Side-chain swaps in a minibinder against a Sporolactobacillus amidotransferase

The target is an amidotransferase from Sporolactobacillus, with this sequence: MHVHYFQHVSFEQPGSIVEWCQARGHLLTGTQFYKNELHSPDFDTIDLLVIMGGPMNIYEEEESPWLNMEKQWIKQAITLKKPILGICLGAQLLADSLGAKVYPGKEKEIGWFPITRTSKYEQPFQYIPKQMNVFHWHGDTFDLPENAVRIASSKACQNQAFIYEKYVIGLQFHLEVGEENIRDIIDHSRNELTQGRYIQAVPDMCGRFGLIQQNKAILFQFMDQWMNSLIIK

The starting binder is: MSKRRRRGRRVIIRAERVLAKDDRPLDEVVEELIEEIRRSGIEVKVLEETEEGVTIEVPGRALRRLLKILRKYAAKGLAFHPIIQQ

Here is the predicted structure of the unmutated complex.
């Protein structure tokens, strides 16, 4: 396959999606908006679009002028029925492109917290455990888009994941982050580590790096099954 | 888009190793890639070579043929960032 990613900042990289592409022989290309890589992707060649996270607010287009262009490209990909995975900020951009509101959640969620799978019958999601610990770093949330199915929730955030028309998946949490990715996020986002019920201290986050390999294994299985389910159709 | 823009357009591609999962030295992998591009008849100009990878320039019309070649190097831990404006 040809996998293309959108990256908004240097410290929110594709993570284990790179390893997945390497292990499966998928071509990986990317657009790094923060490096002024502002050319339209060739959607004729792209089989999967992956939208990474970032610290910006999706409505702050004056501070991140490329957001308007990115939103137009996301809407184009949706119209072309390209498979799209949005992670964290990427999930919020997908929800917005599908007409849902994005807004500050009641509580920030930062660190390792469980999600609960809320749907049994979406074929790729039956391989995600009913409950699992995943990495979070978000303050904003989104309404469930119209005609989307909620697939995960957490105590802090009802809408942790959704699927729209089989080919658009948004995940508010991270399955892709490795040890170095998490350390980079911490180093660049320390100002967000305030007191909160769902905010872990740095030693607690780093003490749970053993969860990374489990999350990576689930991501690989999920990605393979999702892509296979789209090819059969 | 102008009618002649595609014919004269150059594409800049930054190739880098994003995960060190390949036992082979990066400079060997890069050298093989450049040789394979040249063997395919694609004009390639090396703009920069660093410890992280290589930046090349190719004709825009060769992009689809180039992507087929680049796909062979996905298993060697390379990621590619095309920039289609000069």
């Amino acid at each position: 396959m040809h996998v293309h990613y959108f990256q908004h900042v240097s410290f929110e990289q594709p993570g284990s999606i790179v390893e997945w592409c390497q292990a499966r022989g998928h071509l990986l290309t990317g657009t790094q908006f923060y490096k002024n890589e502002l050319h339209s992707p060739d959607f004729d060649t792209i089989d999967l679009l992956v939208i990474m996270g970032g610290p910006m607010n999706i409505y702050e287009e004056e501070e991140s002028p490329w957001l308007n262009m990115e939103k137009q490209w996301i809407k184009q990909a949706i119209t072309l029925k390209k498979p799209i995975l949005g992670i964290c900020l990427g999930a919020q951009l997908l929800a917005d492109s599908l007409g849902a509101k994005v807004y500050p959640g009641k509580e920030k969620e930062i660190g390792w917290f469980p999600i609960t799978r809320t749907s049994k019958y979406e074929q790729p999601f039956q391989y995600i455990p009913k409950q699992m610990n995943v990495f979070h770093w978000h303050g904003d949330t989104f309404d469930l888009p119209e005609n989307a199915v909620r697939i995960a929730s957490s105590k802090a955030c009802q809408n942790q994941a959704f699927i729209y028309e089989k080919y658009v998946i948004g995940l508010q949490f991270h399955l892709e982050v490795g040890e170095e990715n998490i350390r980079d996020i911490i180093d660049h986002s320390r100002n967000e580590l305030t007191q909160g019920r769902y905010i872990q201290a740095v030693p607690d986050m780093c003490g749970r790096f053993g969860l990374i390999q489990q999350n990576k294994a689930i991501l690989f299985q999920f990605m393979d099954q999702w892509m296979n389910s789209l090819i059969i159709k | 888009m102008s009618k002649r823009r595609r014919r004269g357009r150059r594409v800049i591609i930054r190739a880098e190793r994003v995960l060190a999962k390949d036992d082979r030295p990066l400079d060997e992998v890069v050298e093989e890639l450049i040789e394979e591009i040249r063997r395919s008849g694609i004009e390639v100009k090396v703009l920069e070579e660093t410890e992280e990878g290589v930046t090349i320039e190719v004709p825009g019309r060769a992009l689809r043929r180039l992507l087929k070649i680049l796909r062979k190097y996905a298993a060697k831990g390379l990621a590619f960032h095309p920039i289609i404006q000069q």

All structures and binding outcomes here are computed, and none has been measured.

1. This variant makes R14D, R64Y and P82N in the starting binder. R14 hydrogen-bonds to target Q32 and pairs with E37 near K35, R64 forms salt bridges with target D42 and D44 and touches T45, and P82 grazes target T29 and G30. The complex is predicted to form less readily than with the parent, meaning the best design so far. The model cannot place the binder reliably. Removing two arginines from acidic partners is a plausible cause, though the swaps can't be judged separately.

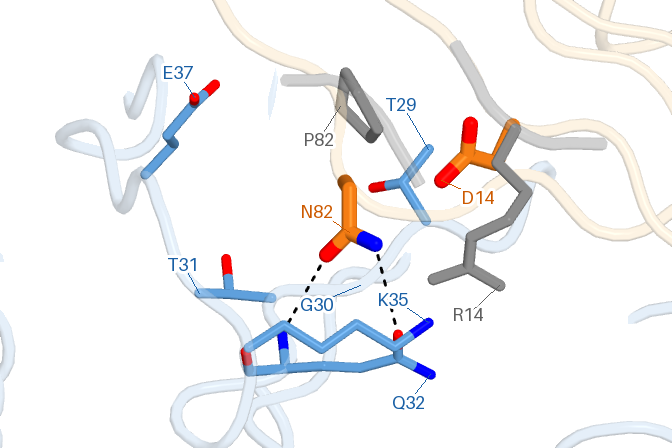
P82N and R14D near target T29, G30, Q32, K35 and E37, with old side chains gray, new ones orange and target residues blue. Throughout, dashed lines are the polar contacts of just the one model drawn; the discussion ignores those that don't recur across predictions.

2. I83N, I84H and Q85H change the end of the binder's fourth strand. I83 rests against target E37 and I84 against H39, while Q85 has no steady partner. The predicted verdict is unfavorable, and no dependable bound structure emerges. Trading two isoleucines for polar residues may cost both nonpolar contact and strand stability.

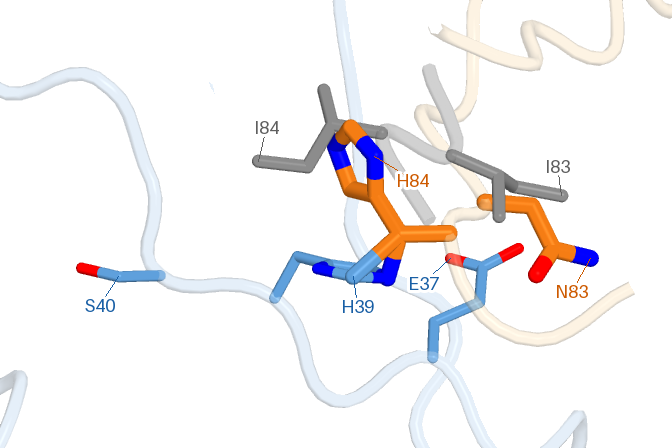
I83N and I84H beside target E37, H39 and S40.

3. Here the swaps are A74S, F80V and P82E. Binder A74 touches target G25, and P82 brushes T29 and G30. F80 lies against target L27 while its backbone hydrogen-bonds to L28 and G30, pairing a binder strand with a target strand. With these swaps, the binder is expected to bind less tightly, and its position becomes uncertain. Losing the ring or adding a charge beside the paired strands could be responsible, but this variant isolates neither.

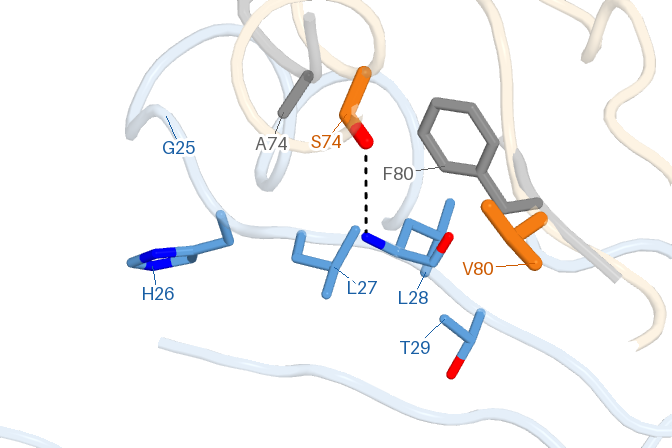
F80V and A74S along target G25 to T29.

4. R71N shortens a residue in the binder's second helix that leans on target L27. In simulations, this variant is predicted to bind less favorably than the parent and has no well-defined placement. Arginine has a long hydrocarbon stem that can cover a leucine, and asparagine probably lacks the reach.

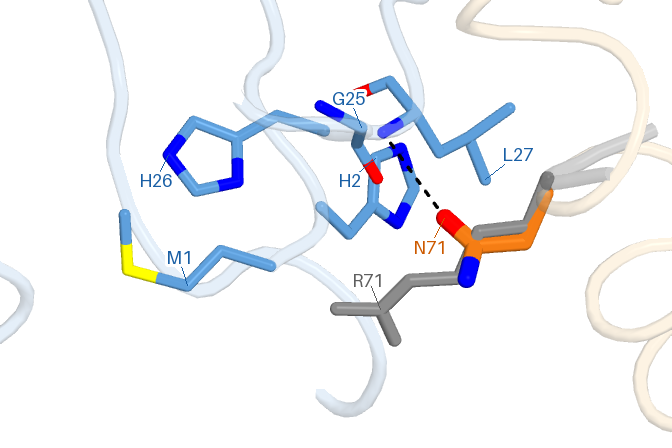
R71N near target G25, H26 and L27.

5. H81A removes a ring from the binder's fourth strand. H81 hydrogen-bonds to target Y5 and sits over G30 and Q32. Relative to the parent, the swap weakens the predicted association, leaving no trustworthy model of the complex. Glycine has no side chain, so G30 likely leaves a space that a methyl group cannot fill.

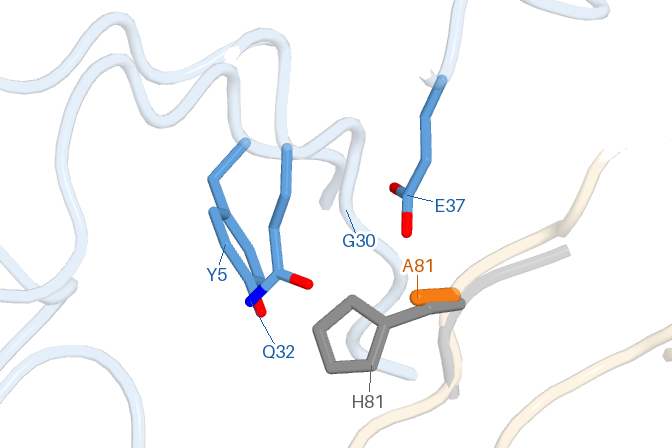
H81A with target Y5, G30, Q32 and E37.

6. L70E puts an acid in the binder's second helix, where L70 only skims target L27. By prediction, this variant probably binds far worse than the parent. The model finds no convincing way to seat it, and so light a contact doesn't explain so large a loss. The leucine may support the binder's own fold, or a charge may be costly this close to L27.

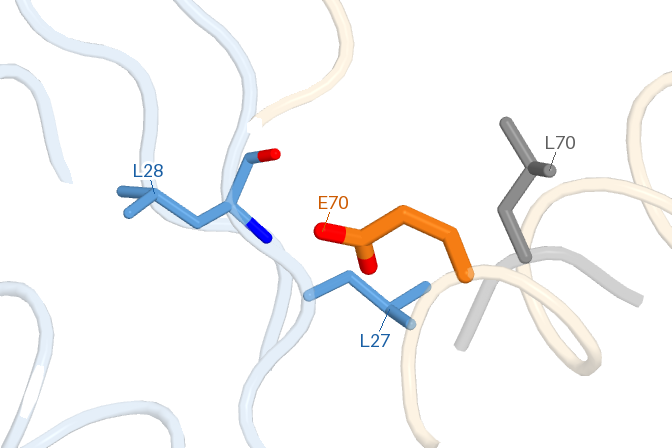
L70E near target L27 and L28.

7. H81M replaces the histidine that touches target Y5, G30 and Q32 with a flexible, nonpolar chain. The complex is predicted to form about as readily as the parent's, and the swap is not kept. M81 still covers G30 and Q32 but has no hydrogen bond to Y5. That bond seems dispensable if the side chain fills the space suitably.

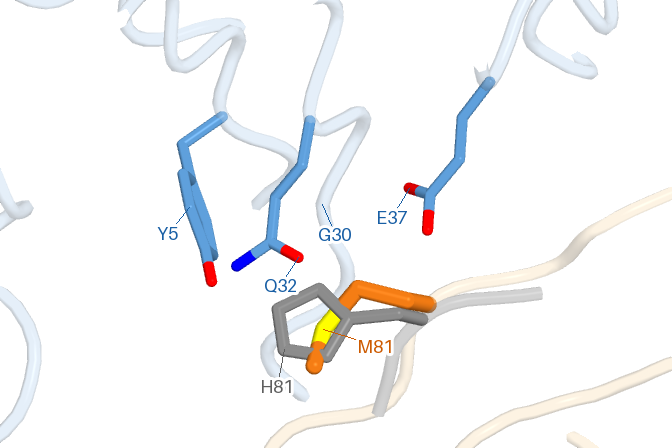
H81M with target Y5, G30, Q32 and E37.

8. This variant combines L19V, R71T and Q85E. Binder L19, in a loop, meets V18 and E19 on a target helix, R71 contacts target L27, and Q85 has no regular contact. The computed verdict is unfavorable, with no settled binding arrangement. Shortening position 71 echoes variant 4, but the smaller residue at 19 or the added acid could also contribute.

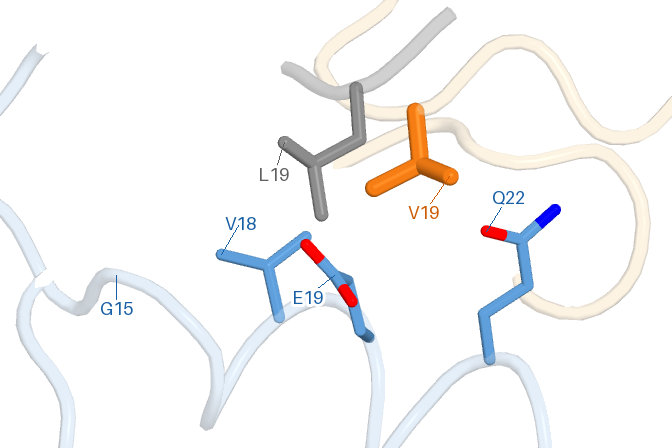
L19V facing target V18, E19 and Q22.

9. H81F exchanges the polar ring that hydrogen-bonds to target Y5 and covers G30 and Q32 for a hydrocarbon ring. With this swap, the binder is expected to bind far more tightly, and the variant becomes the parent. F81 fits against all three residues. A broad, flat face probably suits the surface over the glycine, and nonpolar contact with the tyrosine appears to be worth more than the hydrogen bond it replaces.

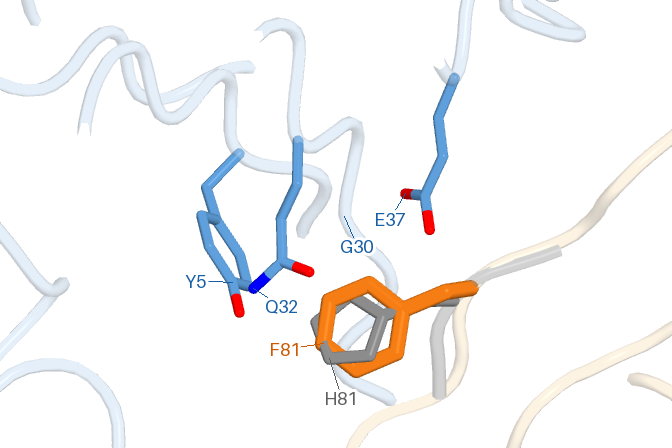
H81F with target Y5, G30, Q32 and E37.

10. A74S, now alone, adds a hydroxyl to the binder helix where A74 touches target G25. In simulations, this variant is predicted to bind more favorably than the parent, so it is carried forward. S74 contacts target L27 and hydrogen-bonds to the backbone of L28. Binder R71 also gains contact with G25, and P82 with H39. Serine likely satisfies a backbone group at the target strand's edge while adding little bulk. This suggests the loss in variant 3 came from its other swaps, although the parent differed.

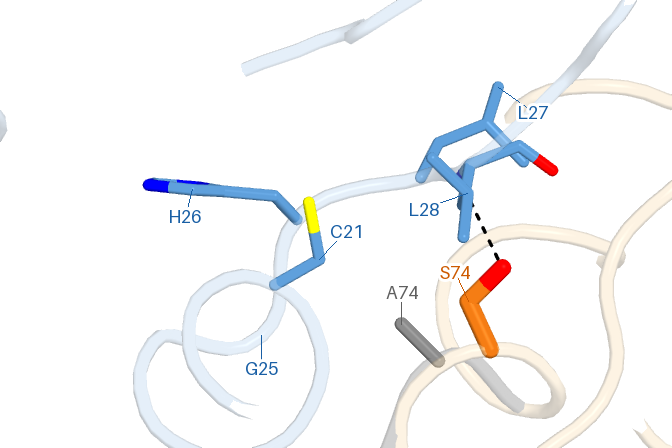
A74S beside target G25, H26, L27 and L28.

11. K76R, F80V and P82I come together. Binder K76 grazes target Q22, F80 covers L27 and pairs with the L28 and G30 backbone, and P82 rests on H39. Relative to the parent, the set weakens the predicted association. V80 keeps the backbone bonds but touches T29 instead of L27, while R76 and I82 make only glancing contacts. Binder I83 gains a backbone hydrogen bond to H39, but the salt bridge from binder E16 to target K35 goes, as do the contacts of L67 with T45 and R71 with G25. Uncovering L27 is one likely cost, though no single swap can be blamed.

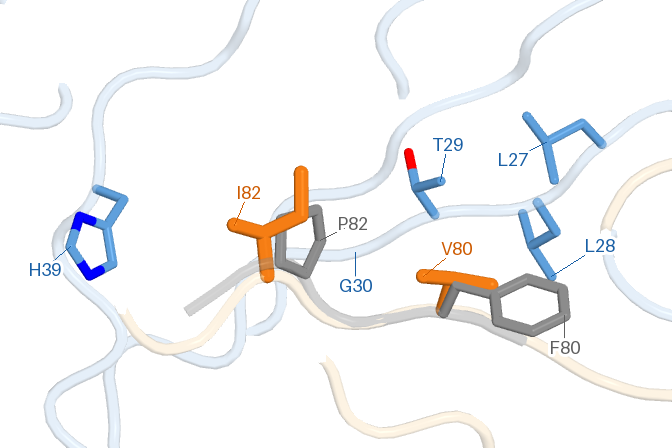
F80V and P82I with target L27 to G30 and H39.

12. F80Y adds a hydroxyl to the binder ring that sits against target L27, next to the backbone pairing with L28 and G30. The prediction is that it probably binds worse than the parent. Y80 retains those interactions and reaches T29, but binder R71 loses contact with G25 and S74 with L27. The hydroxyl shows no hydrogen bond to the target and may nudge the neighboring helix out of position.

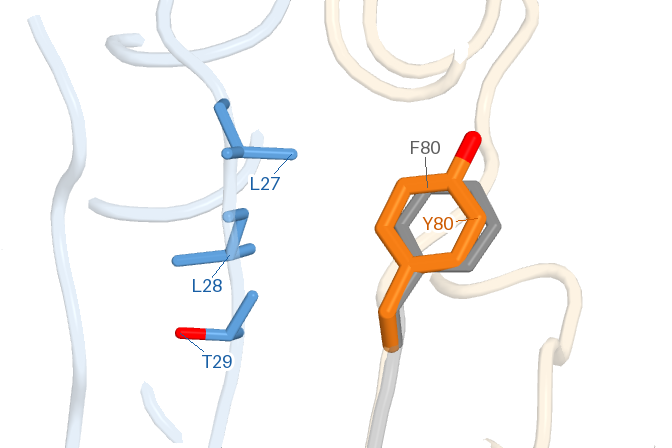
F80Y against target L27, L28 and T29.

13. A75K places a long, basic side chain where binder A75 lightly touches target Q22. The complex is predicted to form about as readily as before, so the parent stays. K75 makes a backbone hydrogen bond to Q22 and contacts G25. The position apparently has room, but the added charge finds no acidic partner.

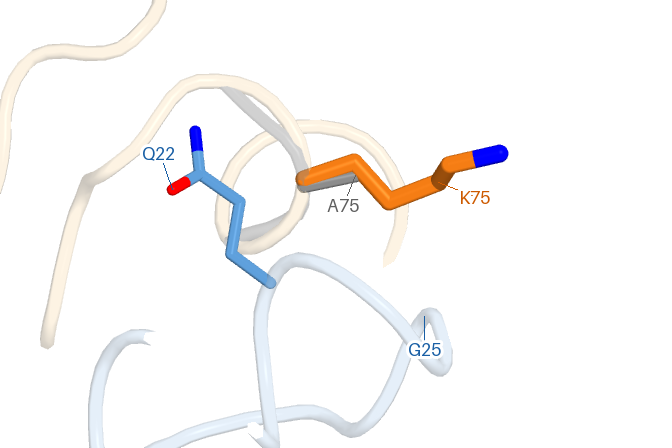
A75K near target Q22 and G25.

14. R71L replaces a binder arginine that now lies along target G25 and L27 and hydrogen-bonds to the G25 backbone. The predicted verdict is unfavorable. L71 touches H26 and L27 but cannot make the hydrogen bond. Taken with the asparagine result, this suggests the position needs both a long stem and a polar tip.

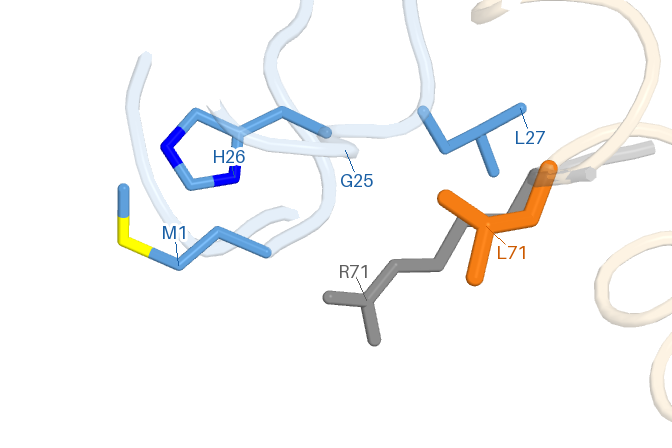
R71L with target G25, H26 and L27.

15. A79S adds a hydroxyl on the binder's fourth strand, where A79 nestles against target L28. With this swap, the binder is expected to bind far less tightly. S79 hydrogen-bonds to target Y5 but loses the L28 contact. Further along, binder P82 shifts from H39 to T29, and I83 from E37 to H39. A polar group in this nonpolar spot probably displaces the strand. The same chemical change helped at 74, so a new hydrogen bond has to be weighed against what it disturbs.

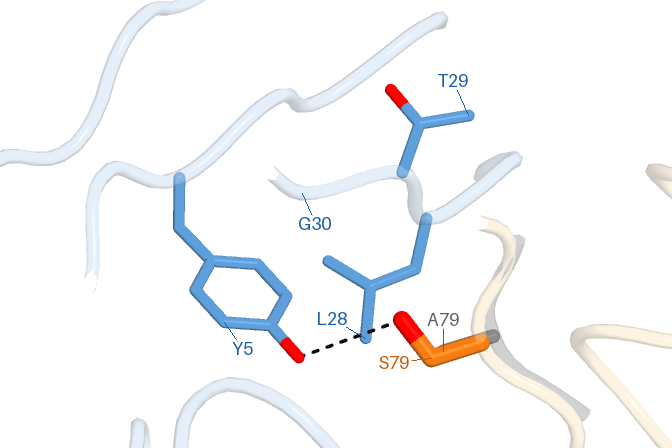
A79S with target Y5, L28, T29 and G30.

16. This variant carries K3S, V18L and I84L. Binder K3 has no steady target contact, binder V18 touches the target's own V18, and I84 now only brushes target H39. In simulations, the variant is predicted to bind more favorably than the parent, and it takes the parent's place. S3, L18 and L84 have essentially the same contacts as before, while binder Q85 gains a hydrogen bond to H39. That bond or a snugger fit from L18 could explain the gain, but the credit belongs to the set.

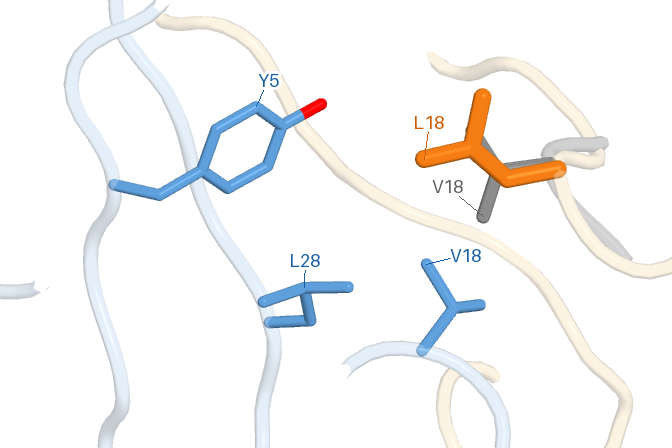
V18L near target Y5, V18 and L28.

17. F81L substitutes a branched aliphatic side chain for the binder ring spanning target Y5, G30 and Q32. Relative to the parent, it greatly weakens the predicted association, and the bound arrangement can no longer be modelled reliably. Hydrophobicity alone seems insufficient. Histidine and phenylalanine are flat and methionine can stretch across the site, whereas leucine is probably the wrong shape and alanine too small.

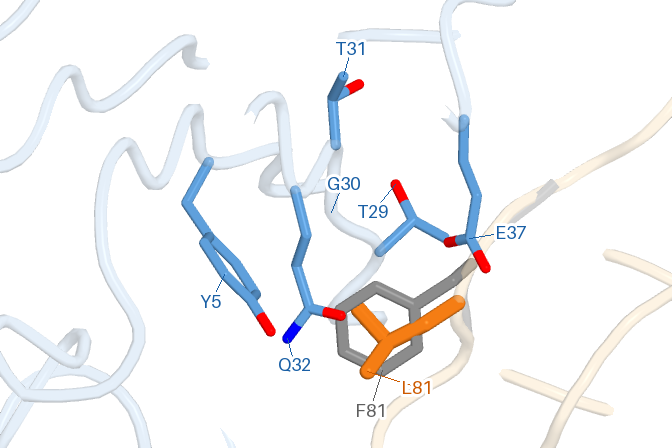
F81L with target Y5, G30, Q32 and E37.

The best design overall is variant 16, which carries K3S, V18L, A74S, H81F and I84L. It is predicted to bind far better than the starting binder, with a confidently modelled interface. Its sequence is: MSSRRRRGRRVIIRAERLLAKDDRPLDEVVEELIEEIRRSGIEVKVLEETEEGVTIEVPGRALRRLLKILRKYSAKGLAFFPILQQ

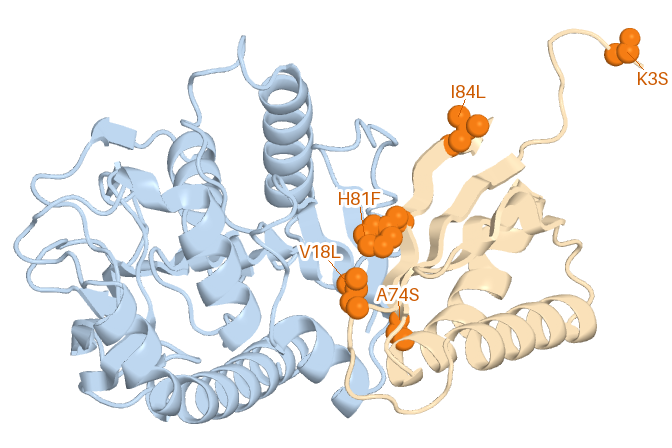
The whole final complex, with the target pale blue, the binder pale orange and side chains that differ from the start as orange spheres.

For this target, the predictions favor a binder strand that pairs with the backbone of target L28 and G30 and presents closely fitted nonpolar side chains. Binder position 79 prefers alanine to serine against L28, position 80 a plain phenylalanine against L27, and position 81 a phenylalanine across Y5, G30 and Q32. The adjacent binder helix does best with arginine at 71 and serine at 74, both reaching the target's backbone, and with leucine retained at 70. Position 75 accepts alanine or lysine.

Around that center, the best model has salt bridges from binder R14, E16, K21 and R64 to target E37, K35, E19 and the D42/D44 pair, respectively. Binder L18 and L19 meet the target helix, and P82, I83 and Q85 cover target E37 and H39. These look worth preserving, though none was tested alone. The predictions argue against hydroxyls at binder positions 79 and 80, an acid at 70, shorter residues at 71, and a small or branched aliphatic side chain at 81.